# Nanobody recognition of the UPF0102 protein F4X08_15115

A tryptophan close to the C-terminal end of the target is the most distinctive feature of this site. It offers a broad aromatic surface, and several parts of the nanobody converge on it. The target is the UPF0102 protein F4X08_15115, from the FCB group of bacteria. The structures and the binding outcomes below were all computed, and no assay stands behind them.

Target sequence: MAPIPGTHPEDNMTASKQILGSRGESIAEAFLRRKGHAVLARNYRDPVSRCEIDLITRDGDELVFVEVKAGTGRRFGDPHSWVDARKQRHIARAARRFLQERRWHETPCRFDVIGIDLSRNPPGVTHLEHAFWSAV

Starting nanobody, the first baseline: QVQLVESGGGLVQAGGSLRLSCAASGSNISTYNMGWYRQAPGKERELVAAINSFGSSTYYADSVKGRFTISRDNAKNTVYLQMNSLKPEDTAVYYCAAGNILLMTYYWGQGTQVTVSS

Residues are numbered sequentially along each chain, so the nanobody numbers do not follow an antibody scheme.

## The target site

The tryptophan is Trp133. In the starting model it was contacted by the binder's Asn33 (CDR1), Tyr37 (framework), and Ala97 and Tyr106 (CDR3). CDR2 lay along a more acidic stretch of the target that included Asp61, Glu62 and Glu106, together with Pro108. The rest of CDR3 covered Arg96, His105 and the strand residues Cys109 and Phe111. Each candidate below was built on the baseline of the moment and compared with it.

## CDR2 and the facing CDR3 residues

Binding-wise, the Tyr59Val variant was predicted to be strongly impaired, and the baseline was kept. Tyr59, in CDR2, had packed against the target's Glu129 and His130. The model gave no reliable placement for the valine. A likely reason is that this smaller, non-aromatic side chain could not replace the surface of the tyrosine ring.

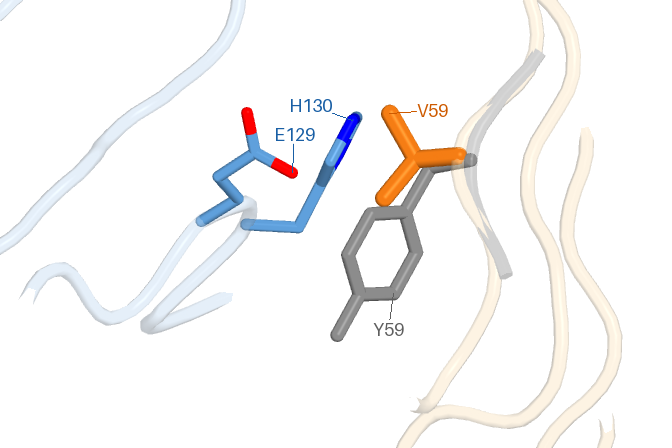
Close-up of Tyr59Val, modelled onto the earlier design's pose, with the old side chain in gray, the new one in orange and the target's Glu129 and His130 in blue. Only one of the repeated predictions is pictured each time, with dashes for its possible hydrogen bonds; the discussion ignores those that don't recur across predictions.

The next candidate paired Ser56Tyr in CDR2 with Gly99Met in CDR3, and it was predicted to bind the target much worse than the baseline, which stayed in place. Ser56 had hydrogen-bonded to the target's Asp61, while Gly99 had made only slight contact with Trp133. Neither new side chain could be placed with confidence. Both were far larger than the residues they replaced, so crowding is a possible cause, but the pair does not show which mutation mattered more.

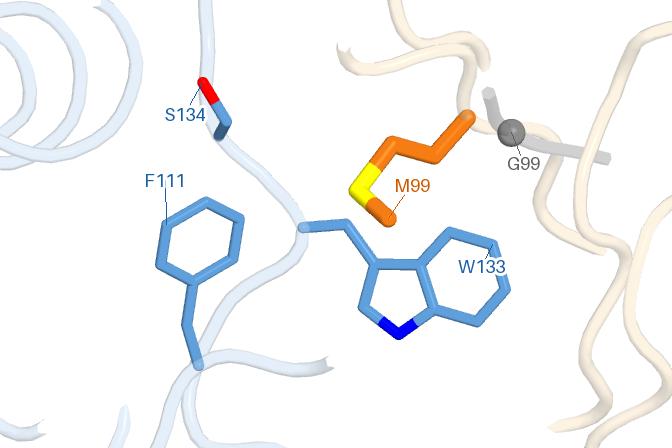
Close-up of Gly99Met near the target's Phe111, Trp133 and Ser134.

With Asn52Gln and Ser57Asp, both in CDR2, the binder appeared, by prediction, to bind the target far less tightly, and neither mutation was carried forward. Asn52 had packed on the target's Pro108, and Ser57 had hydrogen-bonded to Glu62. The new contacts were not resolved. Aspartate brought a negative charge towards the acidic Glu62, and repulsion there may have contributed, though the effect of the longer glutamine cannot be separated from it.

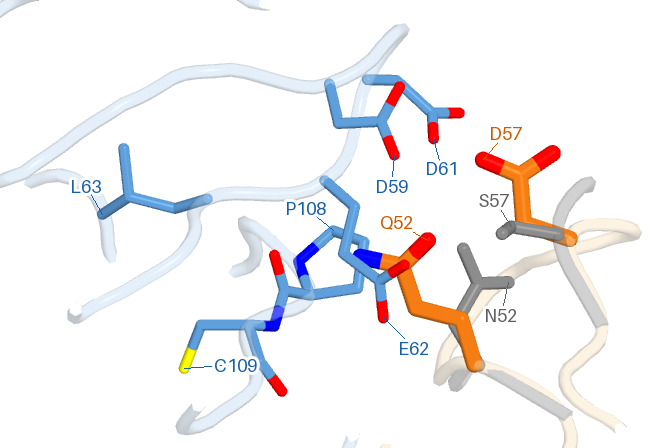
Close-up of Asn52Gln and Ser57Asp, modelled onto the earlier design's pose, near target residues including Asp61, Glu62 and Pro108.

From what the model said, Phe54Gly in CDR2 together with Tyr106Glu in CDR3 likely diminished binding by a large margin, and the baseline stood. Phe54 had packed on the target's Asp61, Glu106 and Pro108, while the binder's Tyr106 had packed on Trp133 and Ser134. No dependable pose emerged for either replacement. The complete loss of the Phe54 side chain was a plausible contributor, but the two mutations were not tested apart here.

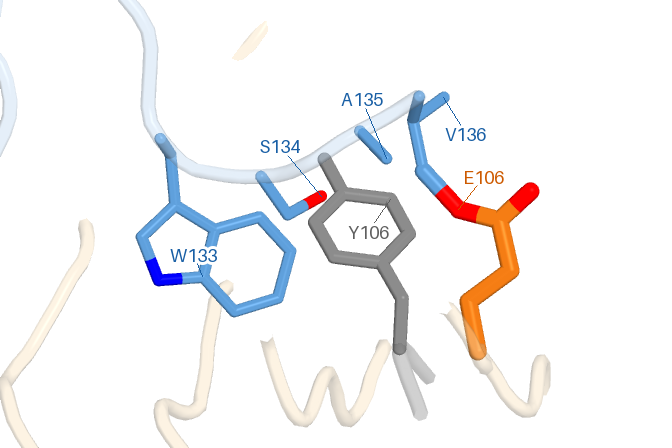
Close-up of Tyr106Glu near the target's Trp133, Ser134, Ala135 and Val136.

## Around Arg96 and Asp61

Binding-wise, the Met104Tyr variant was predicted to be strongly impaired, so methionine was retained. Met104, in CDR3, had packed on the target's Arg96 and Val136. Where the tyrosine would settle remained uncertain. The slim, flexible methionine may simply have suited this spot better than a bulky, rigid ring.

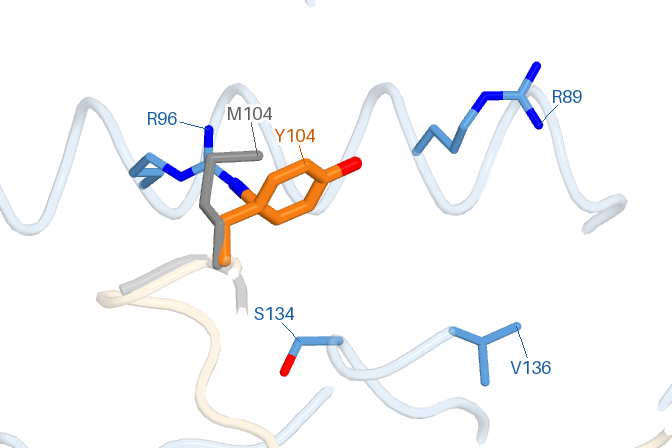
Close-up of Met104Tyr near the target's Arg89, Arg96, Ser134 and Val136.

The Phe54Asn variant was predicted to bind the target worse than the baseline, which was not replaced. Phe54 had rested on Asp61, Glu106 and Pro108 of the target, and the model could not settle a position for asparagine. This small polar side chain offers much less apolar surface than phenylalanine, which probably weakened the packing, above all against Pro108.

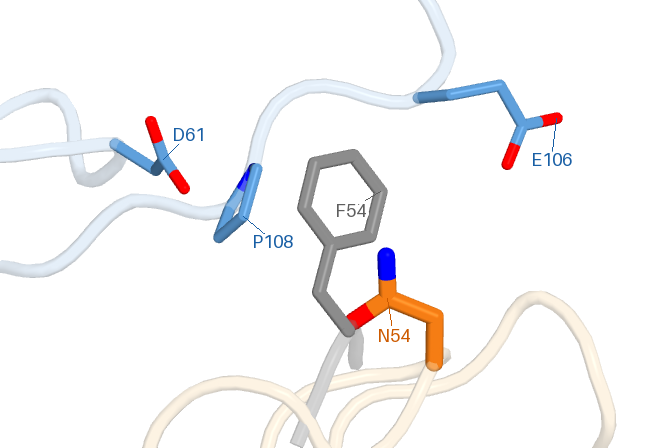
Close-up of Phe54Asn near the target's Asp61, Glu106 and Pro108.

With Leu102Glu, the binder appeared, by prediction, to bind the target far less tightly, and the mutation was dropped. Leu102, in CDR3, had used its backbone to hydrogen-bond to the target's Arg96, and it had also packed on His105. No clear contacts could be assigned to the glutamate. Its charge was opposite to that of Arg96, yet this did not rescue the candidate. A likely explanation is that a charged side chain was a poor substitute for an apolar one in the packing.

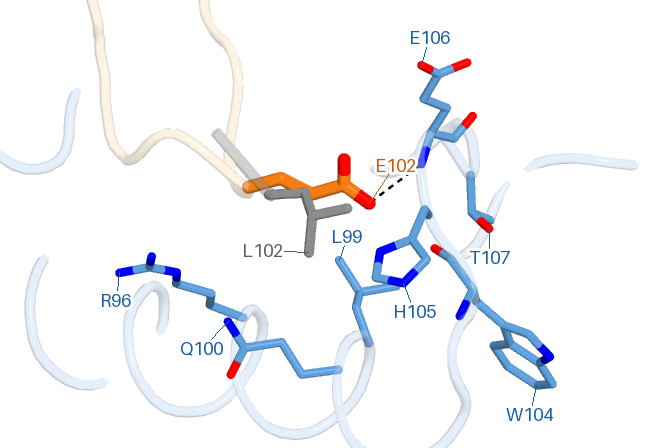
Close-up of Leu102Glu near target residues including Arg96, Leu99, Gln100 and His105.

From what the model said, Ser56Ala likely diminished binding, and serine was kept. Ser56 had hydrogen-bonded to the target's Asp61. The alanine was not confidently positioned, but it has no hydroxyl group, so it could not have made that bond with its side chain. This probably accounts for at least part of the predicted loss.

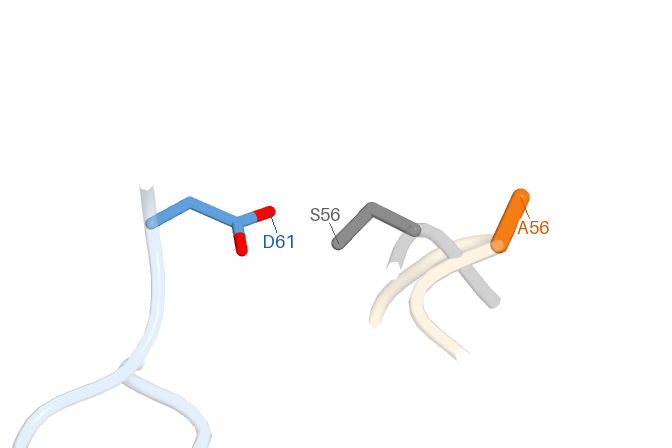
Close-up of Ser56Ala near the target's Asp61.

## From the CDR2 loop to the Cys109–Phe111 strand

Binding-wise, the Ser53Ala variant was predicted to be strongly impaired, and the baseline did not change. Ser53, in CDR2, had made only marginal contact with the target's Glu106 and Pro108, and the position of the alanine was left unclear. Such slight contacts do not explain so large a predicted effect.

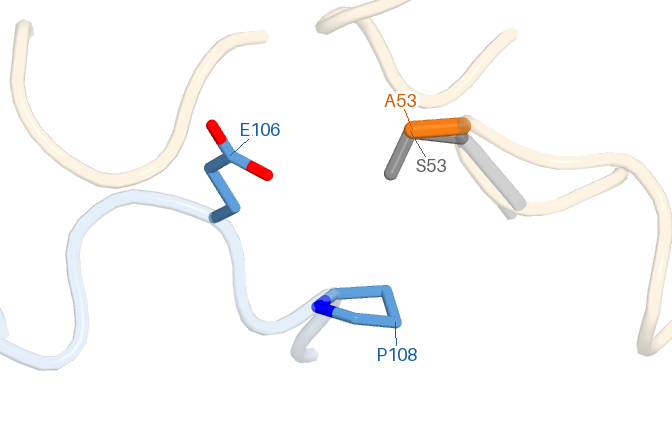
Close-up of Ser53Ala, modelled onto the earlier design's pose, near the target's Glu106 and Pro108.

The candidate with Phe54Tyr and Ser57His, both in CDR2, was predicted to bind the target much worse, and neither mutation was adopted. Phe54 had packed on Asp61, Glu106 and Pro108 of the target, and Ser57 had hydrogen-bonded to Glu62. Neither replacement gave a pose that could be trusted. Histidine is considerably larger than serine and may not have fitted, but the added hydroxyl of Tyr54 could equally have played a part.

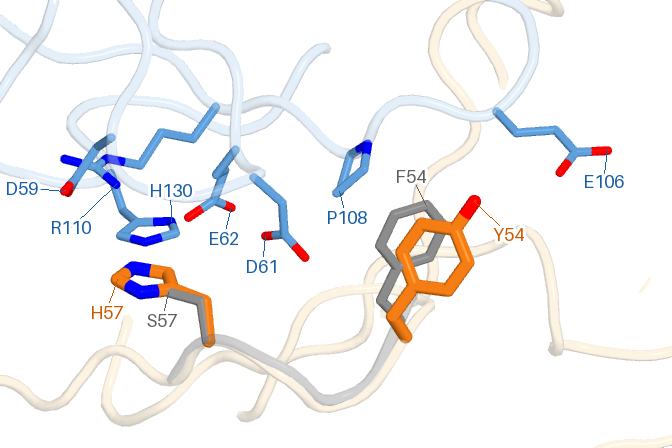
Close-up of Phe54Tyr and Ser57His, modelled onto the earlier design's pose, near target residues including Asp61, Glu62, Glu106 and Pro108.

With Ile101Glu, the binder appeared, by prediction, to bind the target far less tightly, and isoleucine stayed. Ile101, in CDR3, had packed on the target's Arg96, Cys109 and Phe111. The glutamate found no well-defined place in the model. Putting a charge where an apolar side chain had met Cys109 and Phe111 was probably costly.

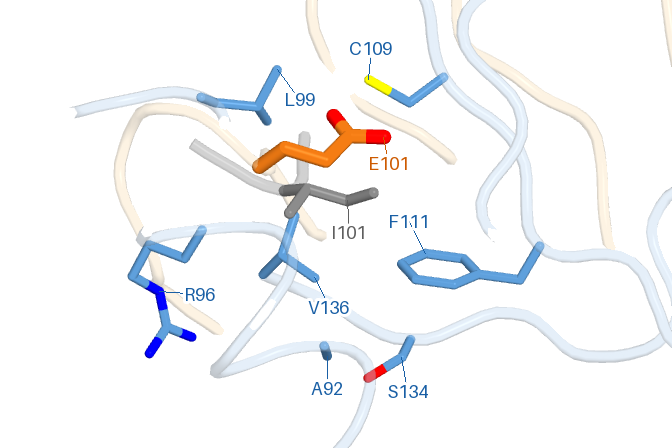
Close-up of Ile101Glu near target residues including Arg96, Cys109 and Phe111.

## The Trp133 surface

From what the model said, Asn33Gln together with Gly35Arg, both in CDR1, likely enhanced binding, and this candidate became the new baseline. Asn33 had hydrogen-bonded to the backbone of the target's Cys109 and packed on Trp133, which Gly35 had only grazed. Gln33 kept both interactions and added a hydrogen bond to Trp133, while Arg35 now packed on the same tryptophan. Elsewhere, Leu102 gained packing on the target's Gln100, and Phe54 lost its contact with Glu106. The larger side chains probably covered Trp133 better, although their separate contributions are unknown.

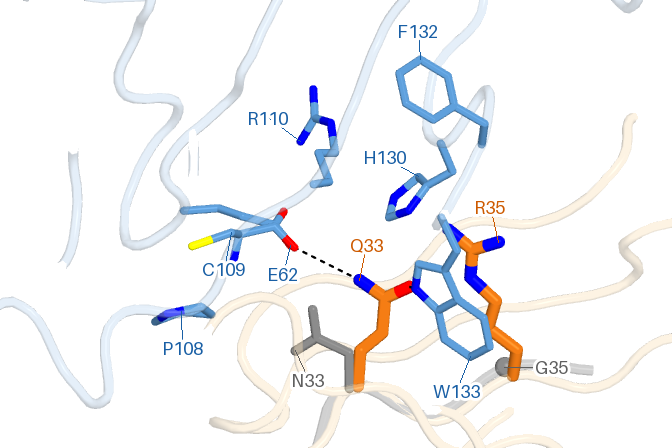
Close-up of Asn33Gln and Gly35Arg near target residues including Cys109, Phe132 and Trp133.

Binding-wise, the Ala98Gln variant was predicted to be strongly impaired against this new baseline, which was retained. Ala98, in CDR3, had barely met the target's Trp133, and the glutamine could not be located with confidence. The contacts alone do not account for the size of the predicted loss.

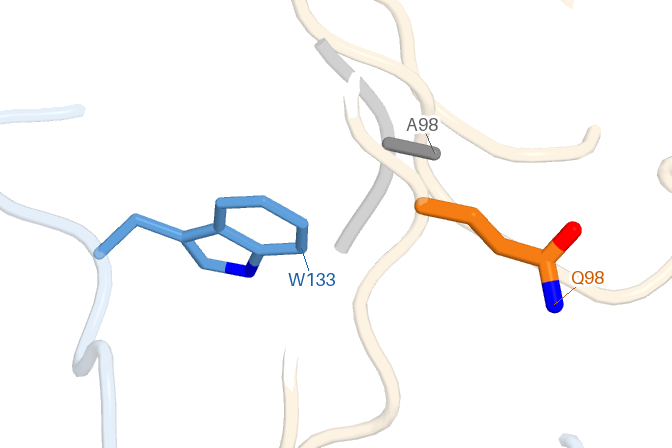
Close-up of Ala98Gln near the target's Trp133.

The Tyr106Gln variant was predicted to bind the target about the same, so the baseline kept its tyrosine. Tyr106, in CDR3, had packed on Trp133 and Ser134 of the target, whereas Gln106 only brushed Trp133, Ala135 and Val136. Gln33 also lost its hydrogen bond to Trp133 and its packing there, and Leu102 exchanged Gln100 for Leu99. Why these losses carried no predicted cost is not evident from the contacts.

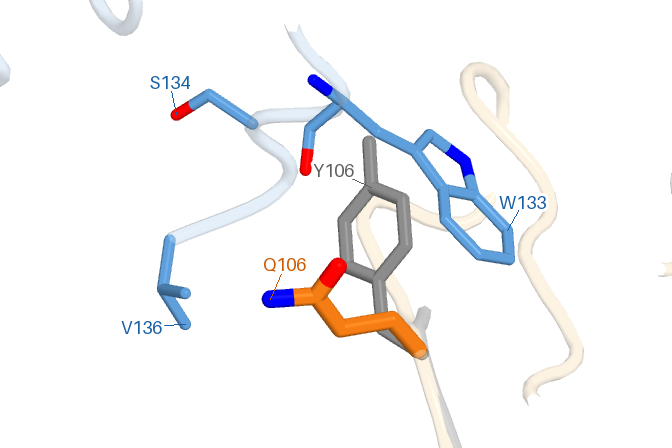
Close-up of Tyr106Gln near the target's Trp133, Ser134 and Val136.

## The helix beside His105

With Leu102Tyr, the binder appeared, by prediction, to bind the target more tightly, and the mutation was carried into the baseline. Leu102 had made its backbone hydrogen bond to the target's Arg96 and packed on Gln100 and His105. Tyr102 preserved all of this, extended the packing to Leu99 and added a hydrogen bond to His105, while Gln33 lost its hydrogen bond to Trp133. Tyrosine probably suited this place because it joins a broad aromatic surface to a polar hydroxyl.

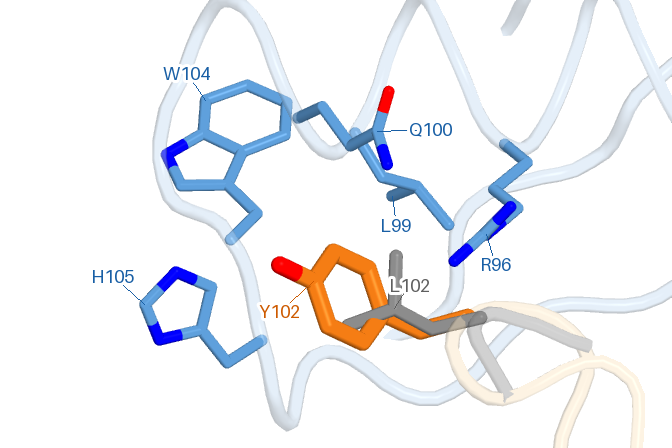
Close-up of Leu102Tyr near target residues including Arg96, Leu99, Gln100 and His105.

## The assembled interface

That candidate was the best of the series. It carried Asn33Gln, Gly35Arg and Leu102Tyr, and it was predicted to bind far better than the starting nanobody, with moderate confidence in the modelled interface.

Final nanobody sequence: QVQLVESGGGLVQAGGSLRLSCAASGSNISTYQMRWYRQAPGKERELVAAINSFGSSTYYADSVKGRFTISRDNAKNTVYLQMNSLKPEDTAVYYCAAGNIYLMTYYWGQGTQVTVSS

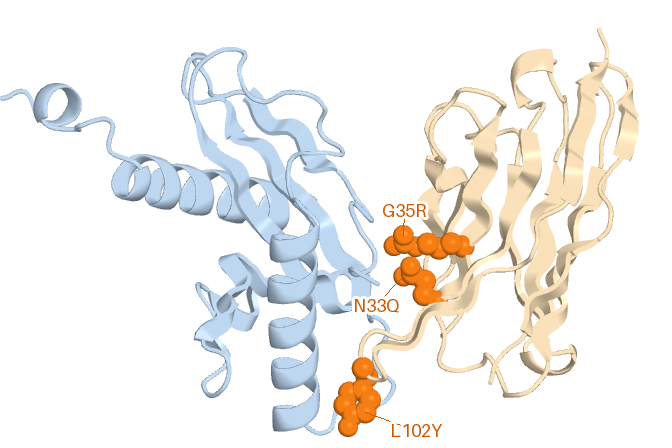
The whole final complex, with the target in pale blue, the binder in pale orange and the side chains that differ from the start shown as orange spheres.

## What this target wants from a binder

The predictions favored wide coverage of Trp133 from CDR1. Glutamine at position 33 and arginine at 35 provided it, though they were only tested together. Tyr106 also touched this tryptophan but seemed less critical, since glutamine was tolerated there once the CDR1 mutations were in place.

Along the helix and the neighboring strand, CDR3 needed apolar or aromatic side chains. Isoleucine suited position 101, against Cys109 and Phe111, and methionine suited 104, beside Arg96. Position 102 favored tyrosine over leucine, and leucine over glutamate.

In CDR2, the predictions favored an aromatic residue at 59, against Glu129 and His130, and phenylalanine at 54, beside Pro108. They also favored a small hydroxyl side chain at 56, facing Asp61. Ser57 probably plays a similar role at Glu62, but it was changed only alongside other residues, as was Asn52. Ser53 looked sensitive for reasons the contacts do not reveal.

The choices to avoid were acidic residues at 101 and 102, loss of the aromatic ring at 59 or 54, and glutamine at 98. Extra negative charge facing Asp61, Glu62 and Glu106 also looks unwise, though that rests on general chemistry and one paired candidate.